Substitutions in a nanobody against a Methylomonas CHC2-type zinc finger protein

The site on this CHC2-type zinc finger domain-containing protein from Methylomonas poses a mixed chemical problem. Aromatic side chains on its strands and loops lie among acidic, basic and small polar residues, so a binder must cover nonpolar surface while accommodating charges of both signs. All structures and binding effects described here are calculated, and none has been measured.

Target sequence: MPKFPHAVNATDIKSQISPIIFYQSALHNVKFDRNGWNEAGLCPFHNDRKAGSFFVNLRSGAFNCFSCGAKGSDIIAFTQQRYNLSFVEALKKLQADWGLL

Starting nanobody (VHH) sequence: EVQLVESGGGLVQPGGSLRLSCAASGVTSSDNVMGWFRQAPGKGREFVATHKRIGTSVRTNYADSVKGRFTISRDNAGNSVYLQMNSLRAEDTAVYYCLFFDLEIDDVGEETGYWGQGTQVTVSS

Numbering is sequential along each chain and follows no antibody scheme. Substitutions are always in the binder, and target residues are labelled as such. Each round modifies the baseline, the best design up to that point.

Round 1. I54R replaces a CDR2 isoleucine that rests against target R34. The predicted effect is strongly negative, and no reliable binding arrangement emerges. A likely reason is that a nonpolar contact gives way to a positive charge beside another arginine.

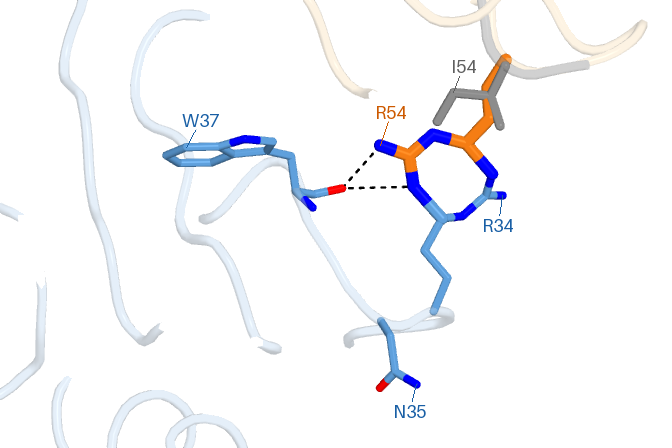
I54R near target R34, N35 and W37, with the old side chain gray, the new one orange and target residues blue. The close-ups each come from a single predicted structure, whose polar contacts are dashed; the discussion ignores those that don't recur across predictions.

Round 2. I54V shortens the same contact with target R34, while F101H changes a CDR3 phenylalanine lying against target W37, F55 and F66. The variant ranks far worse and cannot be placed with confidence. The smaller, more polar histidine may suit this aromatic cluster poorly, although the valine could also contribute.

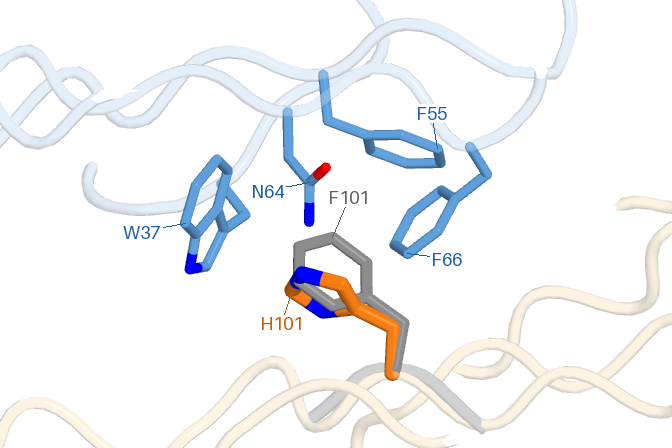
F101H overlaid on the earlier pose, with target W37, F55, N64 and F66.

Round 3. D102N and L103K alter neighboring CDR3 residues: the aspartate only grazes target W37, and the leucine packs against it. The pair is heavily disfavored by the calculation, which finds no dependable pose. Putting a charged lysine where leucine covers the tryptophan is a plausible cause, but the two substitutions are not separated here.

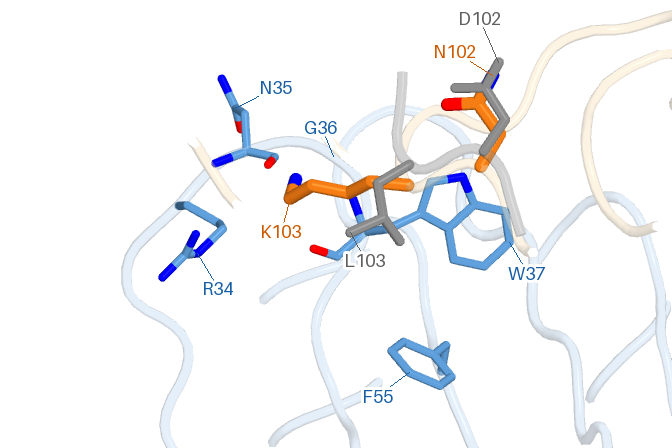
L103K and D102N overlaid on the earlier pose, with target R34, W37 and F55.

Round 4. D102L, at the marginal contact with target W37, is combined with D106N. CDR3 residue D106 forms a salt bridge with target R59, a hydrogen bond with target N57 and a backbone hydrogen bond with target S60. This design is predicted to bind much worse, and its pose is uncertain. Asparagine keeps the shape of aspartate but lacks the charge for the salt bridge, which may explain part of the loss.

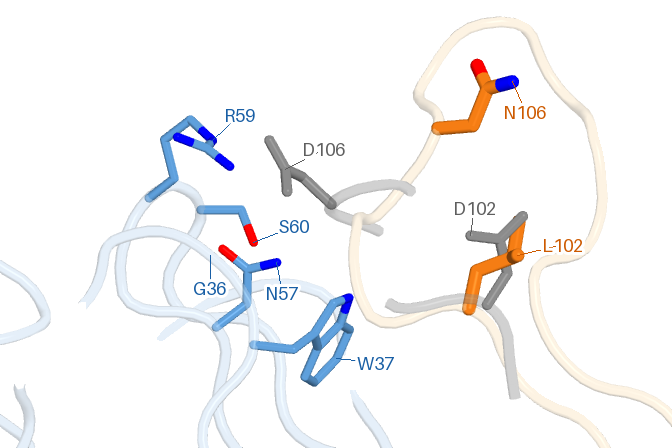
D106N and D102L overlaid on the earlier pose, with target W37, N57, R59 and S60.

Round 5. D102Y and D106Q revisit the positions that touch target W37 and target N57, R59 and S60, respectively. The modelled interface deteriorates sharply, leaving no credible pose. Position 106 again loses its charge and position 102 again gains bulk, so either could be responsible.

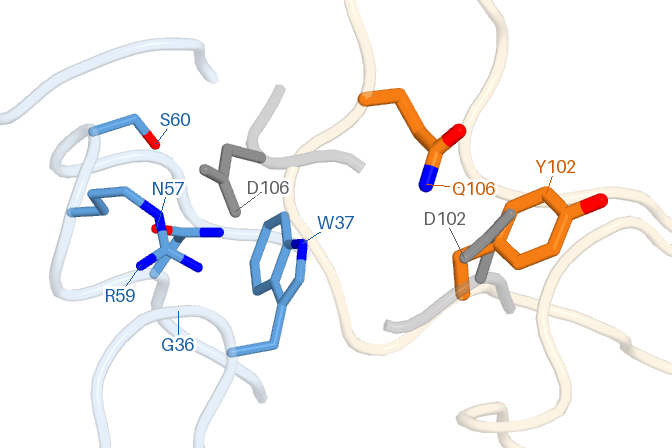
D106Q and D102Y overlaid on the earlier pose, with target W37, N57, R59 and S60.

Round 6. K52R exchanges a CDR2 lysine that makes only faint contact with target E39. The predicted effect is strongly positive, and the variant becomes the baseline. R52 forms salt bridges with target D33 and E39. Since the charge is unchanged, the gain probably comes from the reach and broad hydrogen-bonding surface of the guanidinium group.

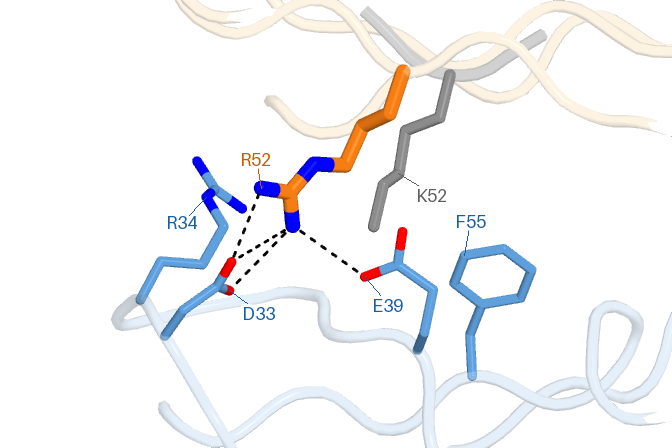
K52R with target D33, R34, E39 and F55.

Round 7. T50A changes a CDR2 residue that brushes target G52, and V108P changes a CDR3 valine nestled among target W37, N64, K71 and G72. The design ranks worse. A50 has no persistent contact, and P108 lies against target S73 instead of the valine's partners. Binder V33 gains contact with target F55, but the hydrogen bonds from D106 to target S60 and from D107 to target S73 disappear. This suggests that proline shifts the loop, though T50A may share the cost.

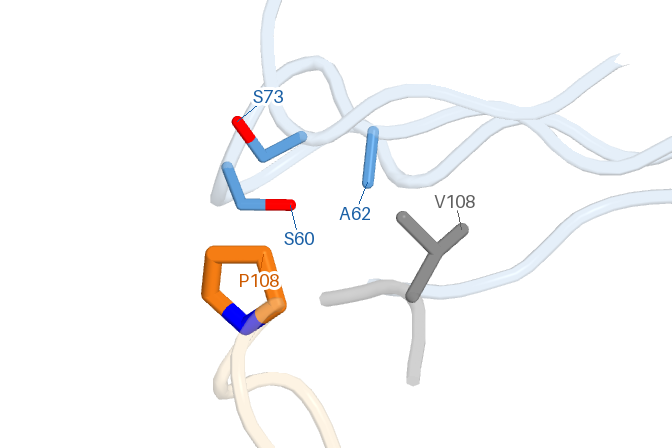
V108P with target S60, A62 and S73, the old binder overlaid on the new pose.

Round 8. L103K and V108P together replace two nonpolar residues that touch target W37, with the valine also meeting target N64, K71 and G72. The variant is predicted to bind far worse, and no trustworthy pose is found. Both substitutions have appeared in earlier disfavored pairs, consistent with a need for nonpolar cover around the tryptophan, but neither is tested alone.

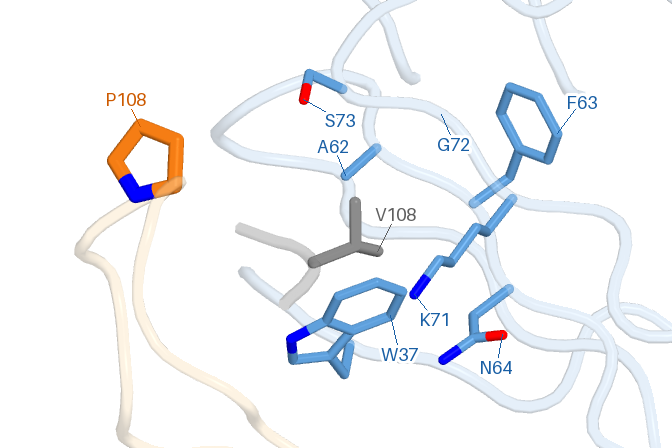
V108P overlaid on the earlier pose, with target W37, N64, K71 and G72.

Round 9. V33F enlarges a CDR1 residue in light contact with target F55. The calculation strongly disfavors it, even though F33 now packs against target E39 and F55. The contacts do not explain the loss; one possibility is that the ring crowds the acidic residue that R52 engages.

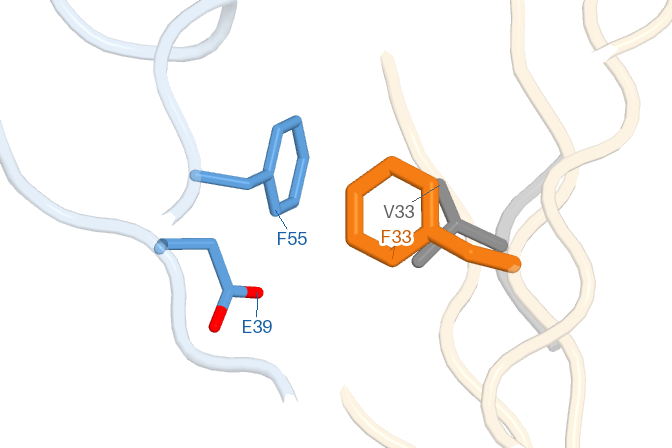
V33F with target E39 and F55.

Round 10. R52T and R53L replace two CDR2 arginines, the first paired with target D33 and E39, the second without a stable target contact. The predicted effect is negative. T52 only skims target E39 and F55, and L53 finds no partner. Binder N61 gains a hydrogen bond to target E39 and V33 meets target F55, while F101 loses that phenylalanine. Target K50 loses its salt bridge with binder E46 and sits near the like charge of binder K67. The forfeited salt bridges are a likely cause.

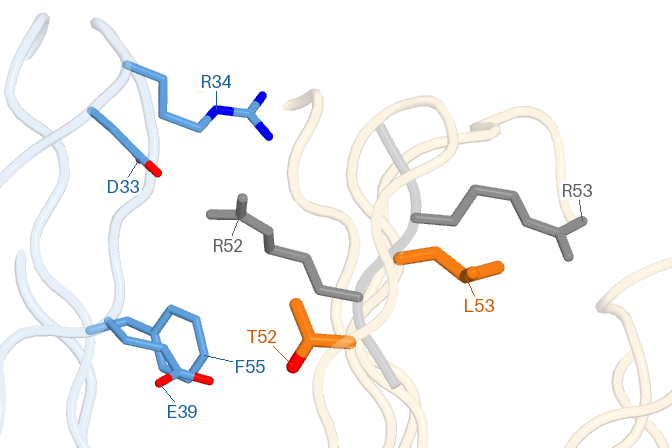
R52T and R53L with target D33, R34, E39 and F55.

Round 11. D102W places a large aromatic residue where aspartate scarcely reaches target W37. The design ranks far below the baseline and has no well-defined pose. With so little direct contact at stake, the bulk may instead disturb the shape of CDR3. That raises the possibility that leucine and tyrosine here contributed to the losses in rounds 4 and 5.

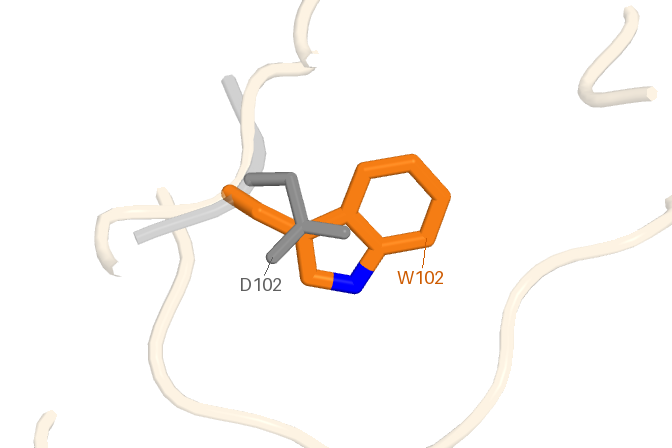
D102W overlaid on the earlier pose, with no target residue close enough to be drawn.

Round 12. F101S removes the ring that contacts target W37, F55 and F66, and D106E lengthens the acid that engages target N57, R59 and S60. The modelled interface deteriorates severely, with no convincing placement of the binder. Serine cannot supply the lost aromatic packing, and glutamate may be too long for the polar network despite keeping its charge. Their individual effects remain unresolved.

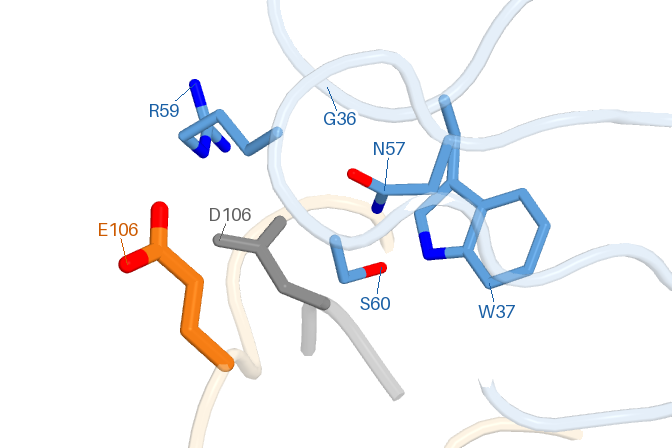
D106E overlaid on the earlier pose, with target N57, R59 and S60.

Round 13. R52E reverses the charge facing target D33 and E39, and D107L replaces a CDR3 aspartate hydrogen-bonded to target S73. The variant is predicted to bind worse. E52 pairs with target R34 instead, and L107 makes only glancing contact with target W37 and S60. The framework also shifts: F37 and F47 gain packing, but R45 loses a backbone hydrogen bond to target S67, E46 loses target K50, and F47 loses target A51. The new salt bridge apparently cannot offset the polar contacts given up.

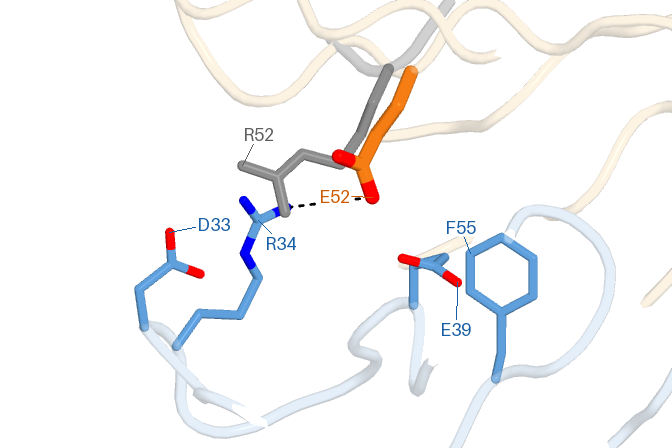
R52E with target D33, R34, E39 and F55.

Round 14. T50Q enlarges the threonine that grazes target G52, while R52H replaces the arginine bridging target D33 and E39. The predicted effect is large and negative. Q50 lightly touches target E39, G52 and F55, and H52 leans on target F55. Histidine is shorter and mostly neutral, so the missing salt bridges probably matter, with a possible added cost from glutamine.

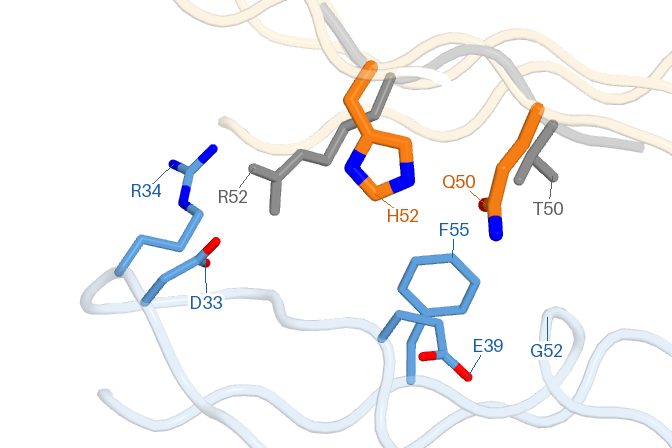
R52H and T50Q with target D33, E39, G52 and F55.

Round 15. D102N and T112S alter two CDR3 residues, one in marginal contact with target W37 and the other without a lasting contact. The pair is favored by the calculation and is carried forward. The contacts at both positions are unchanged and do not explain the gain, which cannot be assigned to either substitution. Tolerance of N102 here points toward L103K as the main liability in round 3.

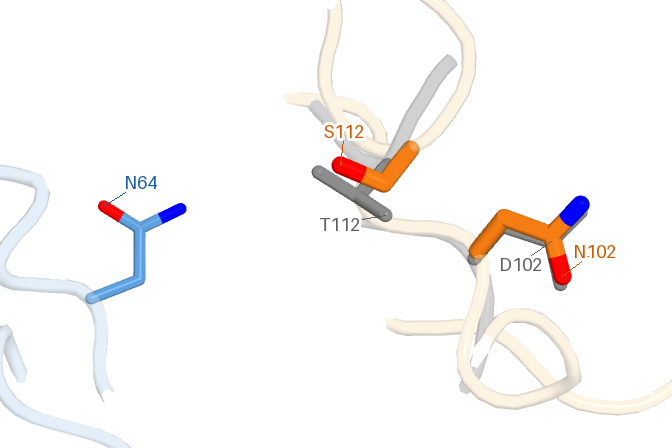
D102N and T112S with target N64.

Round 16. E110P and G113E change two CDR3 residues, neither of which holds a consistent target contact. The modelled interface improves, and both substitutions join the baseline. E113 forms a salt bridge with target K71, hydrogen-bonds to target N64 and packs against target F66, although F101 loses contact with target F55. The new glutamate contacts are the likeliest source of the gain. P110 remains off the interface but could help by stiffening the loop.

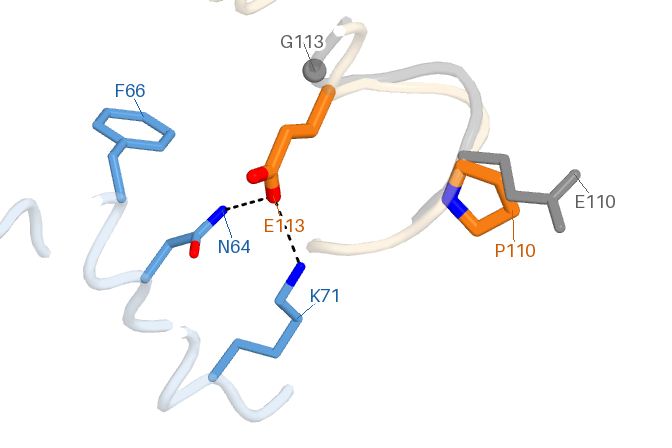
G113E and E110P with target N64, F66 and K71.

Round 17. L103P replaces the leucine lying on target W37, and G109N replaces a CDR3 glycine with no regular target partner. The design ranks much worse. P103 still packs against the tryptophan, and N109 gains no contact. F101 regains target F55, and R52 hydrogen-bonds to the backbone of target W37 but also approaches the like charge of target R34. That repulsion, or backbone strain from adding proline and removing glycine, may underlie the loss.

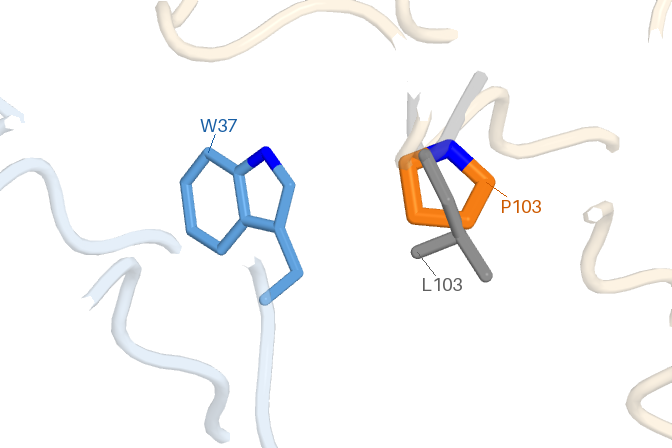
L103P with target W37.

The best design is the round 16 baseline, carrying K52R, D102N, E110P, T112S and G113E. It ranks far better than the starting nanobody, and its interface is predicted with confidence.

Final sequence: EVQLVESGGGLVQPGGSLRLSCAASGVTSSDNVMGWFRQAPGKGREFVATHRRIGTSVRTNYADSVKGRFTISRDNAGNSVYLQMNSLRAEDTAVYYCLFFNLEIDDVGPESEYWGQGTQVTVSS

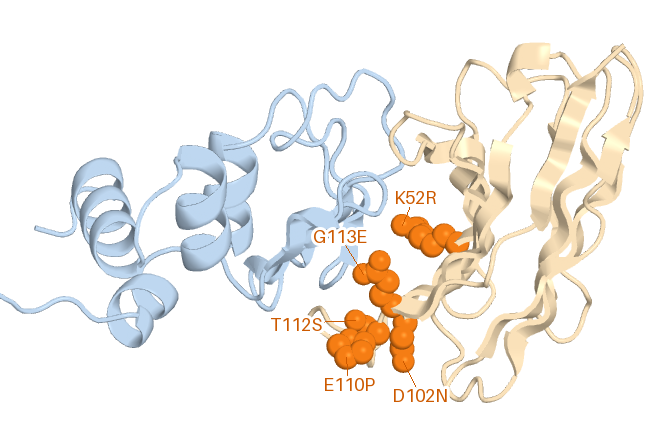
The final complex, with the target pale blue, the binder pale orange and side chains that differ from the start as orange spheres.

The predictions favor a nonpolar core with well-placed charges around it. Binder F101, L103 and V108 cover target W37, which also makes a backbone hydrogen bond with I105. Binder F37, L99, F101 and W115 surround target F66, while V33 meets target F55 and I54 rests on target R34.

Among the polar positions, arginine at 52 has the clearest support. In the final model it pairs with target E39, while binder R59 bridges target D33 and E39. The favored design also has aspartate at 106 for target N57, R59 and S60, aspartate at 107 for target S73, glutamate at 113 for target N64 and K71, and framework E46 for target K50.

Single substitutions argue against arginine at 54 and large aromatic residues at 33 or 102. Paired substitutions argue, less directly, against polar residues at 101, lysine at 103, proline at 103 or 108, and replacing R52 or D106. The calculations favor preserving the aromatic packing and the shape of CDR3 while adding complementary charges at the rim.